# Substitutions in a nanobody against a DUF3168 domain-containing protein

The surface this nanobody covered on its target, a DUF3168 domain-containing protein from Pseudomonadota, was made mostly of β-strands, with a few loop residues. It mixed hydrophobic side chains with many acidic ones.

Target sequence: MTIHATVTAALSAVLANTWAVELPADPTWPALVFDVDSTPETGWVLGAGYDQHVVAVVILARERTEIATLRPQIEAALQAIPGYMADEEHGDADYADDPSVYAYFMNFRIRTPH

Starting nanobody: EVQLVESGGGLVQPGRSLTLSCAASGSTSINYIMGWYRQAPGKQRELVAAIEGGSTEYADSVKGRFTISRDNAKNSIYLQMNSLRPEDTALYYCARISRPGYVPTYWGQGTQVTVSS

Predicted starting complex, target first:
């Protein structure tokens, strides 16, 4: 299973309303949107035999309490993925399309063999 | 913690040019989008230009007049604004944008651009 498929499954188990990269037209809340940015590790002839992935997740919700509930569930789901290395940056974000919707971003680092 | 500091704003006559700078400090080397937003009095903040790697995107109202660029060695982005019009008058913000959902995650303090005839 690809890292993208693994992350999709993990986040969808937390919240079914989960989207890759772009939200749908007329989104509903709460929602998760995520992206995976992958780079090869350096140091070997054709690469390190591993890829590094940064998984960026944004939680969007009408209530801050919904974000507070989802945060630890997302953390647990991504930390359980084989190759999990670290949590990275997280914090409040802005959803410009609707100022009544709160946004929170969370980044994770995961490493997988080729 | 990421800090973004804008500079280069000022008062200019219509038809003139101005270059804005945004220096990023603090840390992470995660791939992300950088952009310029602006907010005119009484209006919502709007995206003006964005850059990710070598790819750029512009609001229709500034295409052909504004150019966003990046200098990775200085950890900075720039907005070259040519053929300025009074309607370009706004507080200009540098922002870091999270790719999923294209949500701004960090903002600068803003730099004022005033185009006055």
């Amino acid at each position: 299973m690809t890292i993208h498929a693994t992350v999709t499954a993990a986040l969808s188990a937390v919240l079914a309303n989960t989207w890759a990269v772009e939200l749908p037209a007329d989104p509903t809340w709460p929602a998760l949107v995520f992206d995976v940015d992958s780079t090869p590790e350096t140091g070997w002839v054709l690469g390190a035999g591993y890829d590094q992935h940064v998984v960026a997740v944004v939680i969007l919700a009408r209530e801050r309490t919904e974000i507070a509930t989802l945060r630890p569930q997302i953390e647990a789901a991504l930390q359980a993925i084989p190759g999990y290395m670290a949590d990275e940056e997280h914090g409040d974000a802005d959803y410009a399309d609707d100022p009544s919707v709160y946004a929170y971003f969370m980044n994770f680092r995961i490493r997988t063999p080729h | 913690e990421v800090q973004l500091v804008e500079s280069g704003g000022g008062l200019v006559q219509p038809g003139r040019s101005l270059t804005l700078s945004c220096a990023a400090s603090g840390s992470t080397s995660i791939n992300y989008i950088m952009g310029w937003y602006r907010q005119a009095p009484g209006k919502q903040r709007e995206l003006v230009a964005a850059i990710e790697g070598g790819s750029t995107e512009y609001a229709d109202s500034v295409k052909g007049r504004f150019t966003i660029s990046r200098d990775n060695a200085k950890n900075s982005i720039y907005l070259q604004m040519n053929s300025l019009r009074p309607e370009d008058t706004a507080l200009y913000y540098c922002a870091r944008i999270s790719r999923p959902g294209y949500v701004p995650t960090y903002w600068g303090q803003g730099t004022q651009v005033t185009v006055s005839s």

Numbering runs sequentially along each chain and follows no antibody scheme. Structures and binding outcomes were all computed, with each verdict resting on how good the modelled interface looked and none checked by experiment.

The starting design met the target mainly through CDR3, with further contacts from N31 in CDR1 and the framework residue W107. Each mutant was made from the best design so far and compared with it. Target residues are labelled as such, and all others belong to the nanobody.

## 1. N31E/Y106F

N31E/Y106F ranked far worse than the starting design. N31 had rested against target D37, and Y106 in CDR3 against target F105, but the mutant could not be placed reliably. Glutamate beside an aspartate may have caused repulsion, though the loss of the tyrosine hydroxyl could also have mattered.

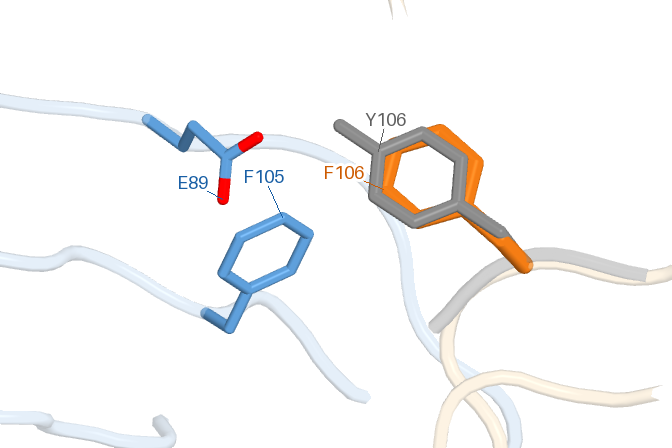
Y106F laid onto the earlier pose, with the old side chain in gray, the new one in orange, and target E89 and F105 in blue. Dashes in these pictures mark polar contacts in a single prediction; the text goes by what most predictions agree on, which may be fewer bonds.

## 2. T28R/P104R

With T28R/P104R, computed binding went down sharply. T28 in CDR1 had made no lasting contact, while P104 in CDR3 had shared a backbone hydrogen bond with target D94. Arginines might seem suited to an acidic surface, but these gave no dependable binding mode, perhaps because long side chains need room as well as an opposite charge.

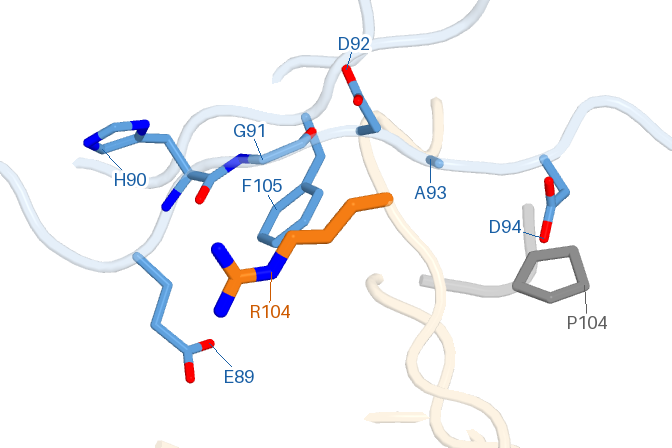
P104R superimposed on the earlier pose, near target E89, D92, D94 and F105.

## 3. I30S/Y102H

The I30S/Y102H mutant was predicted to bind more weakly. I30 in CDR1 had no steady partner, whereas Y102 in CDR3 had lain against target E22. The smaller histidine ring may have covered that loop residue less well, but the mutant's position was too uncertain to tell.

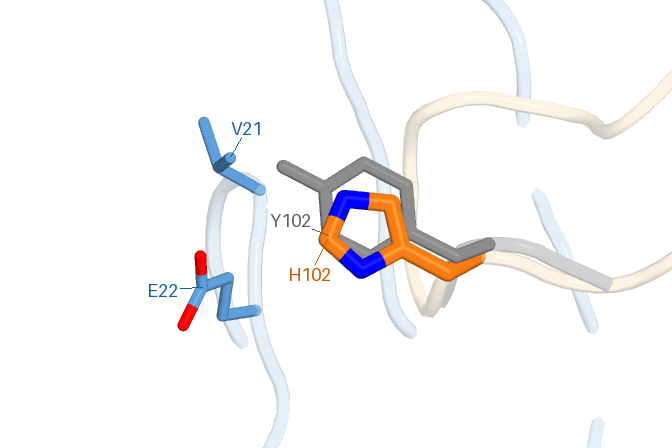
Y102H beside target V21 and E22.

## 4. R99N/V103W

Combining R99N/V103W in CDR3 gave a far worse ranking, and no convincing complex emerged. R99 had formed a salt bridge with target D35, which neutral asparagine cannot do. V103 had fitted against target V58, A93, D94 and Y95, where tryptophan was plausibly too large.

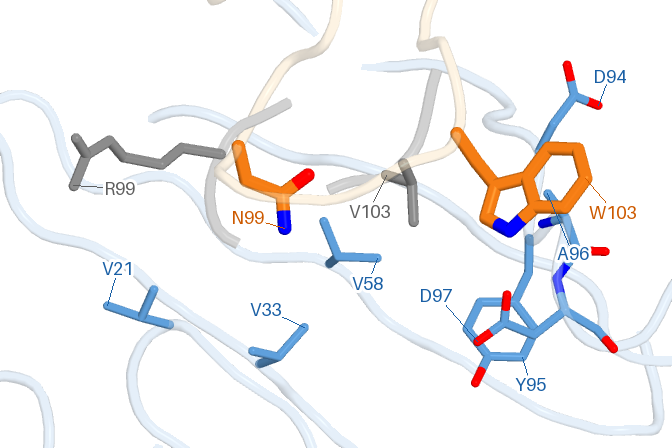
R99N/V103W laid onto the earlier pose, with target V58, D94 and Y95 among the residues drawn.

## 5. I30S/N31D

Computed binding fell steeply with I30S/N31D, and the new contacts could not be read with confidence. Of the original residues, only N31 had touched the target steadily. As in the first mutant, an acid replaced the neighbor of target D37, which suggested charge repulsion, although neither acid was tested alone.

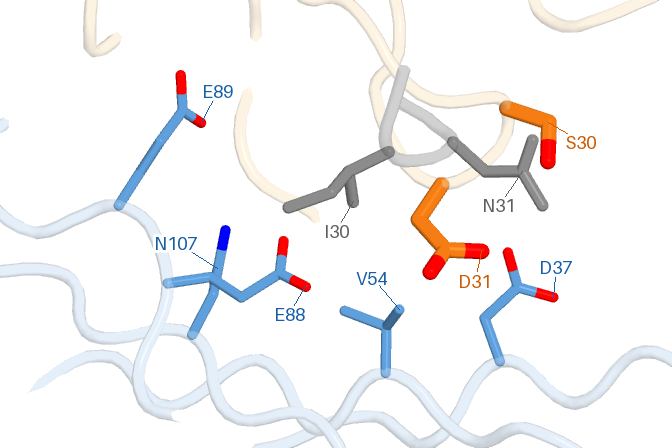
I30S/N31D overlaid on the earlier pose, near target D37, V54 and N107.

## 6. P100Y/Y106W

P100Y/Y106W was predicted to bind much more weakly. P100 in CDR3 had nestled against target V33, F34, D35, A56 and V58, a largely hydrophobic patch, and Y106 against target F105. Both replacements added bulk, so crowding could explain why the mutant found no settled position.

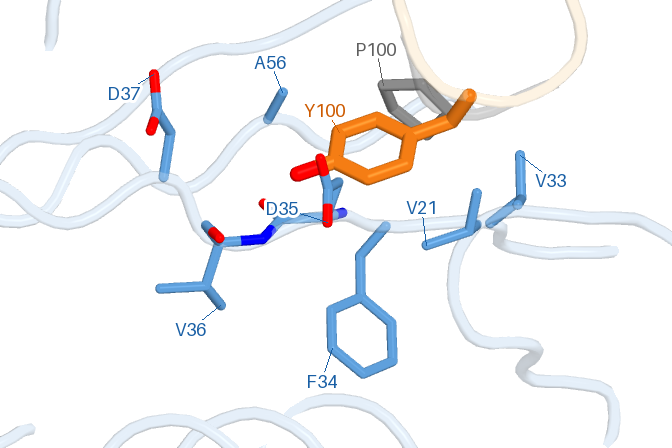
P100Y laid onto the earlier pose, among target V33, F34, D35 and A56.

## 7. R96N/S98R

The CDR3 pair R96N/S98R ranked far worse. R96 had made a salt bridge with target E89, while S98 had only grazed target A56 and V58. Net charge was unchanged, yet the mutant had no trustworthy placement. Moving an arginine from an acidic partner toward hydrophobic residues was probably a poor exchange.

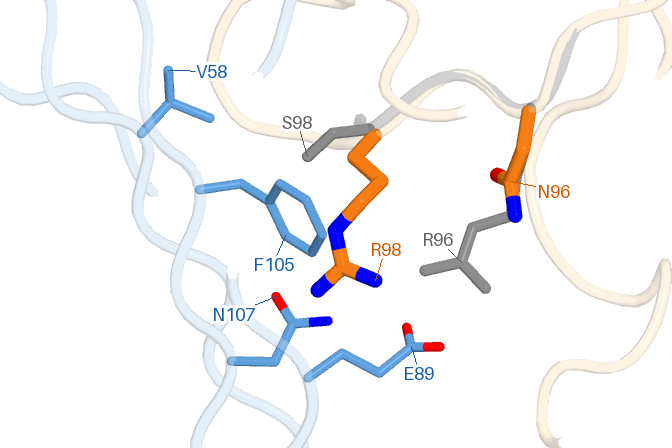
R96N/S98R superimposed on the earlier pose, with target V58, E89, F105 and N107.

## 8. N31T/P100A

N31T/P100A was predicted to bind much more tightly. Where N31 had simply touched target D37, T31 formed a hydrogen bond to it, a natural role for a hydroxyl beside a carboxylate. A100 kept proline's contacts with target V33, F34 and A56 but gave up those with target D35 and V58, and Y102 gained a contact with target V21.

The smaller, less constrained alanine may have let the loop settle, but its contribution could not be separated from threonine's. Both substitutions were carried forward in the new best design so far.

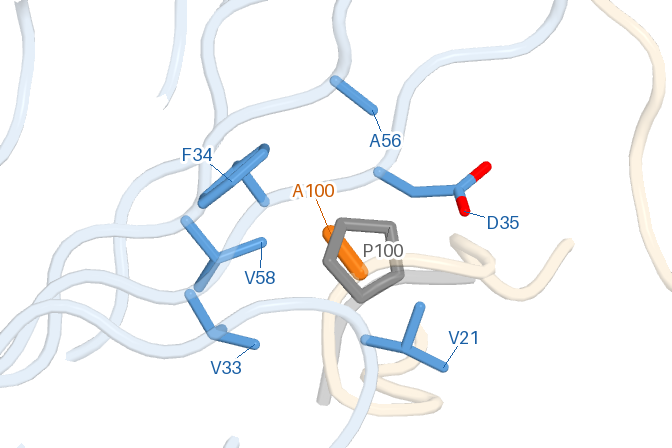
P100A among target V21, V33, F34, D35, A56 and V58.

## 9. S29Y/G101I

Adding S29Y/G101I sent computed binding far down and left the nanobody's placement unresolved. S29 in CDR1 had only brushed target R109, but G101 in CDR3 had made a backbone hydrogen bond with target V21. Glycine permits close approaches and unusual backbone angles, either of which isoleucine may have prevented.

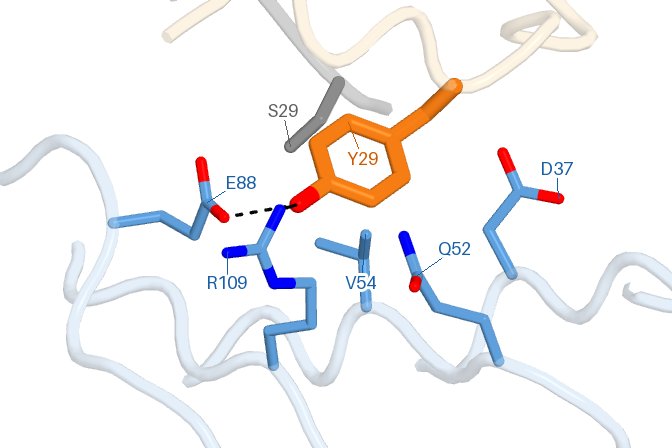
S29Y near target D37, Q52, V54, E88 and R109.

## 10. P104G/Y106F

P104G/Y106F ranked far worse than the best design so far. No reliable complex remained to show the backbone bond from position 104 to target D94, or the contact from 106 to target F105. Glycine can make that bond in principle but may have left the loop too flexible. Y106F, also present in the first mutant, was another possible cause.

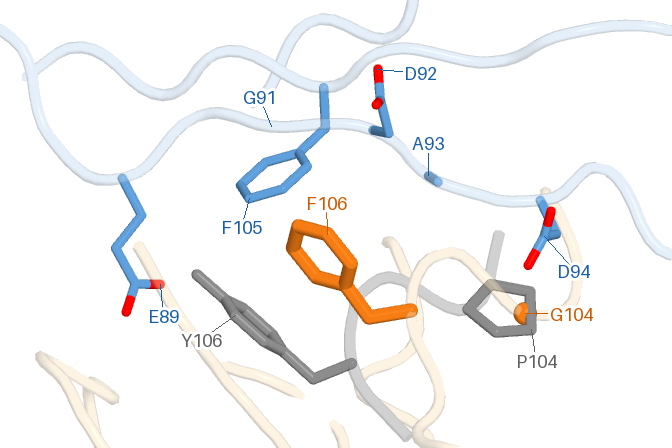
P104G/Y106F with target E89, A93, D94 and F105.

## 11. I30S/S98Q

Computed binding was essentially unchanged by I30S/S98Q. In the best design so far, I30 had come to lie against target V54, and serine lost that contact. Meanwhile Q98, longer than the serine it replaced, reached a hydrogen bond with target N107. Gain and loss may have cancelled, and the mutant was not kept.

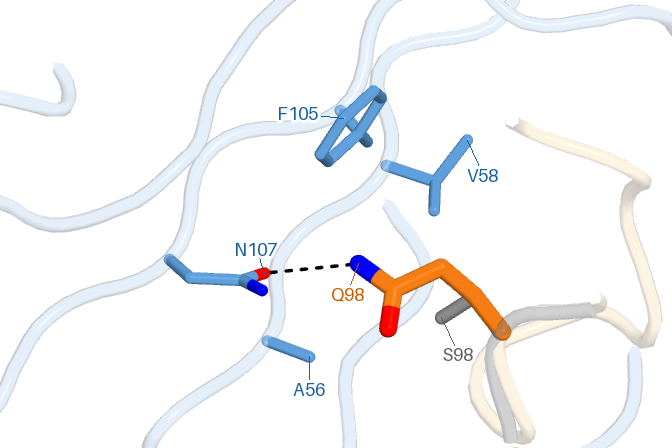
S98Q beside target A56, V58, F105 and N107.

## 12. Y102Q/T105W

Much weaker binding was predicted for Y102Q/T105W, which had no well-defined position on the target. Y102 had covered target V21 and E22, and T105 in CDR3 had leaned on target F105. Glutamine removed an aromatic surface at one site, while tryptophan may have overfilled the other.

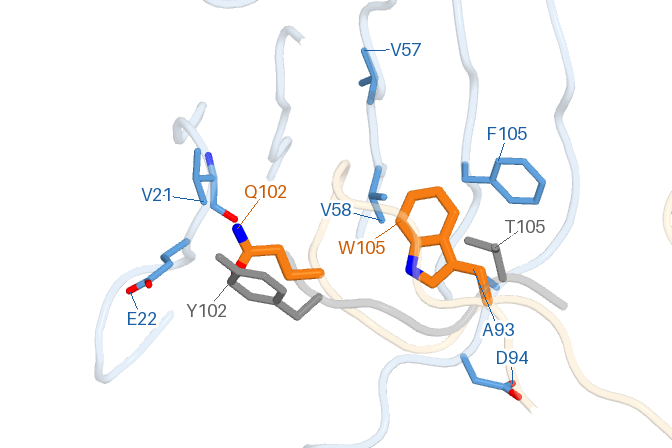
Y102Q/T105W overlaid on the earlier pose, near target V21, E22, V58 and F105.

## 13. R99H/T105S

The R99H/T105S mutant ranked far worse. R99 had lain against target D35 and T105 against target F105, but the replacements' contacts were uncertain. Histidine is shorter than arginine and mostly neutral, and serine lacks threonine's methyl group, so both charge attraction and packing may have suffered.

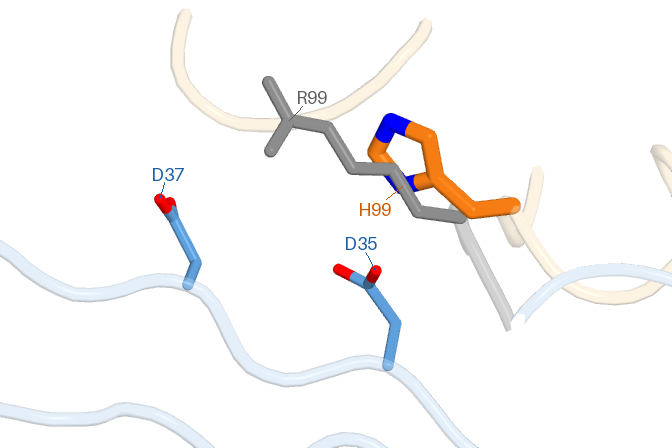
R99H laid onto the earlier pose, beside target D35 and D37.

## 14. R99N/Y102T

For R99N/Y102T, computed binding dropped heavily, and no clear binding mode was found. The pair removed the positive charge beside target D35 and the ring over target V21 and E22. This fitted the earlier losses involving these positions, without showing which mattered more.

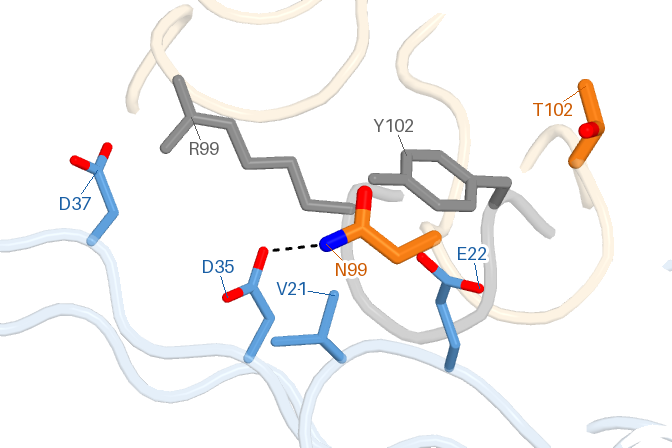
R99N/Y102T with target V21, E22, D35 and D37.

## 15. T31F/A100V

T31F/A100V was predicted to bind far more weakly and could not be positioned with confidence. Phenylalanine has no hydroxyl to reproduce T31's hydrogen bond with target D37. Valine, though hydrophobic, is branched and may have been too wide where A100 had met target V33, F34 and A56.

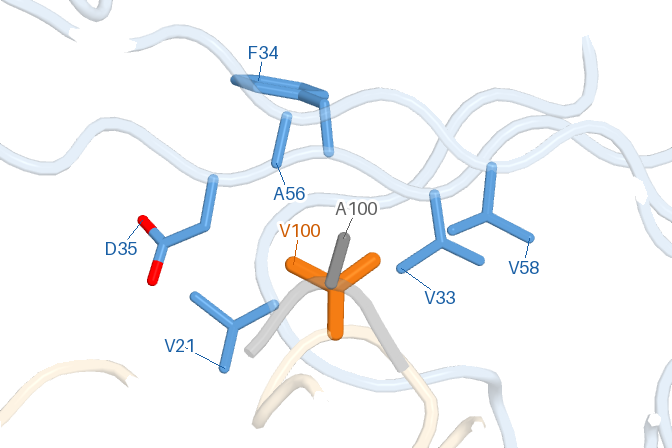
A100V among target V33, F34, A56 and V58.

## 16. R96S/G101Y

R96S/G101Y ranked far worse, with no dependable model of the complex. Serine could not keep R96's salt bridge to target E89. Tyrosine put a large ring where G101 had bonded to the backbone of target V21, possibly obstructing that close approach.

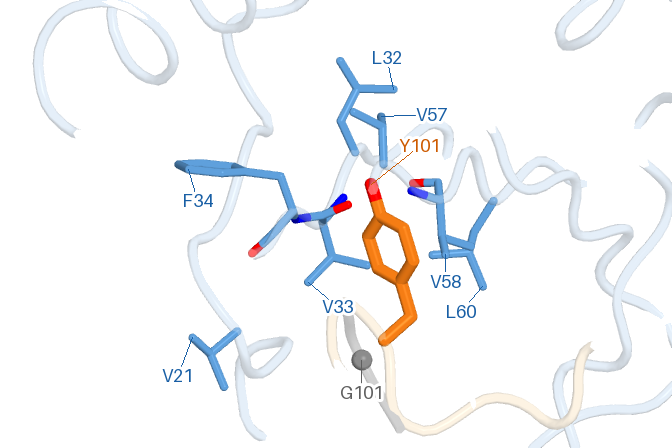
G101Y superimposed on the earlier pose, near target V21, V33, V58 and L60.

## 17. I30S/P104V

With I30S/P104V, computed binding went up. V104 retained the backbone hydrogen bond with target D94, while position 30 lost its contact with target V54 and Y102 lost its contact with target V21. These contacts did not explain the gain.

Valine favors an extended backbone and may have supported pairing with the target strand in a way glycine and arginine did not. However, I30S had also appeared in weaker and unchanged mutants and was never tested alone, so credit stayed with the pair. Both were carried forward in the new best design so far.

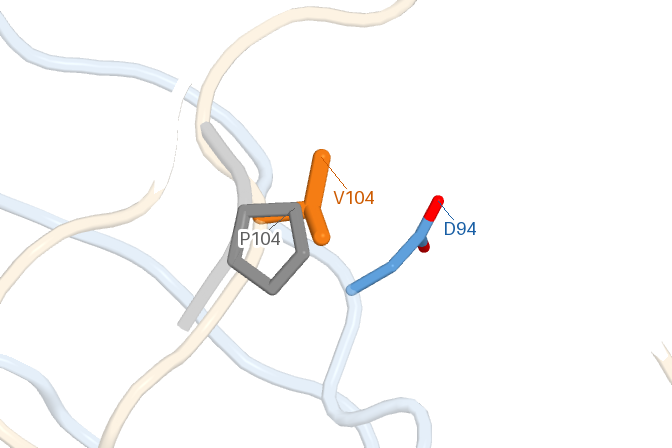
P104V beside target D94.

## 18. R96Y/A100Y

Far weaker binding was predicted for R96Y/A100Y, whose placement was unreliable. The first substitution removed the charge that had paired with target E89. The second put a bulky ring where alanine had fitted against target V33, F34 and A56, probably crowding that patch.

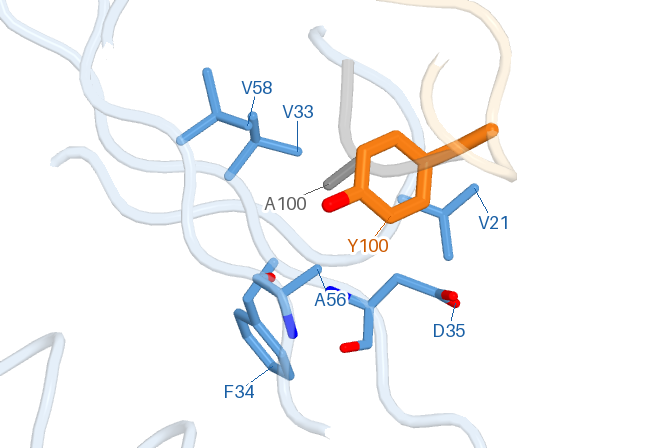
A100Y laid onto the earlier pose, among target V33, F34, A56 and V58.

## 19. R99K/G101P

R99K/G101P ranked far worse. K99 preserved the salt bridge with target D35, but proline, which has no backbone NH, lost G101's hydrogen bond with target V21 and instead pressed against target L23, V33, V58, L60 and Y95. A100 left target V33, F34 and A56 for target V21. The loop tip had apparently shifted, and its new hydrophobic contacts did not compensate. Proline seemed the likelier cause, though a cost from lysine could not be excluded.

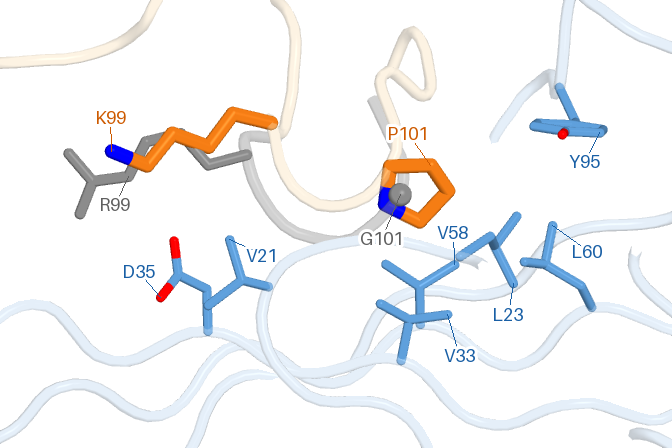
R99K/G101P with target V21, L23, V33, D35, V58, L60 and Y95.

## The best design and what the target wants

The best design overall was mutant 17, which carried I30S/N31T/P100A/P104V relative to the start. It ranked far better than the starting design, and its interface was predicted with confidence.

Final nanobody: EVQLVESGGGLVQPGRSLTLSCAASGSTSSTYIMGWYRQAPGKQRELVAAIEGGSTEYADSVKGRFTISRDNAKNSIYLQMNSLRPEDTALYYCARISRAGYVVTYWGQGTQVTVSS

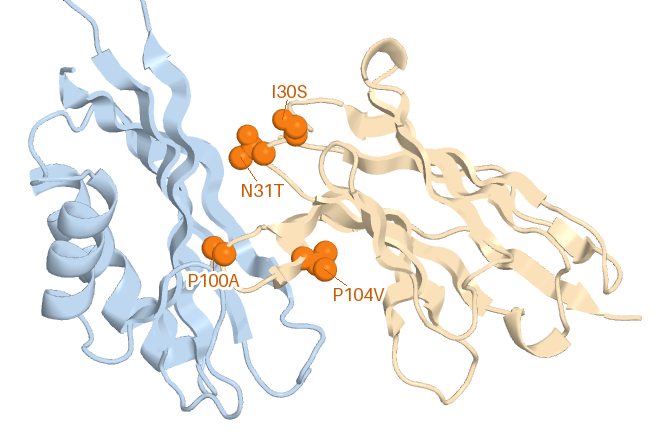
The whole final complex, with the target in pale blue, the nanobody in pale orange and the side chains that differ from the start as orange spheres.

The predictions favored a compact CDR3 tip, with alanine at 100 against target V33, F34 and A56, and glycine at 101 bonded to the backbone of target V21. Valine suited both position 103, against target V58, A93 and Y95, and position 104, whose backbone paired with target D94.

Around this core, they favored partners for the target's acids. Arginines at 96 and 99 formed salt bridges with target E89 and D35, while T31, Y102 and W107 formed hydrogen bonds with target D37, E22 and D94, respectively. T105 and Y106 lay against target F105, and Y32 in CDR1 bonded to target N107. Position 30 needed no steady contact.

The predictions disfavored mutants with acids or phenylalanine at 31, large side chains at 100, 103 or 105, or glycine or arginine at 104, along with every mutant that replaced R96, R99, G101, Y102 or Y106. Because substitutions always came in pairs, these preferences remained inferences. Together they pointed to small side chains over the target's hydrophobic patch, intact backbone hydrogen bonds, and positive charges or hydrogen bond donors facing its acids.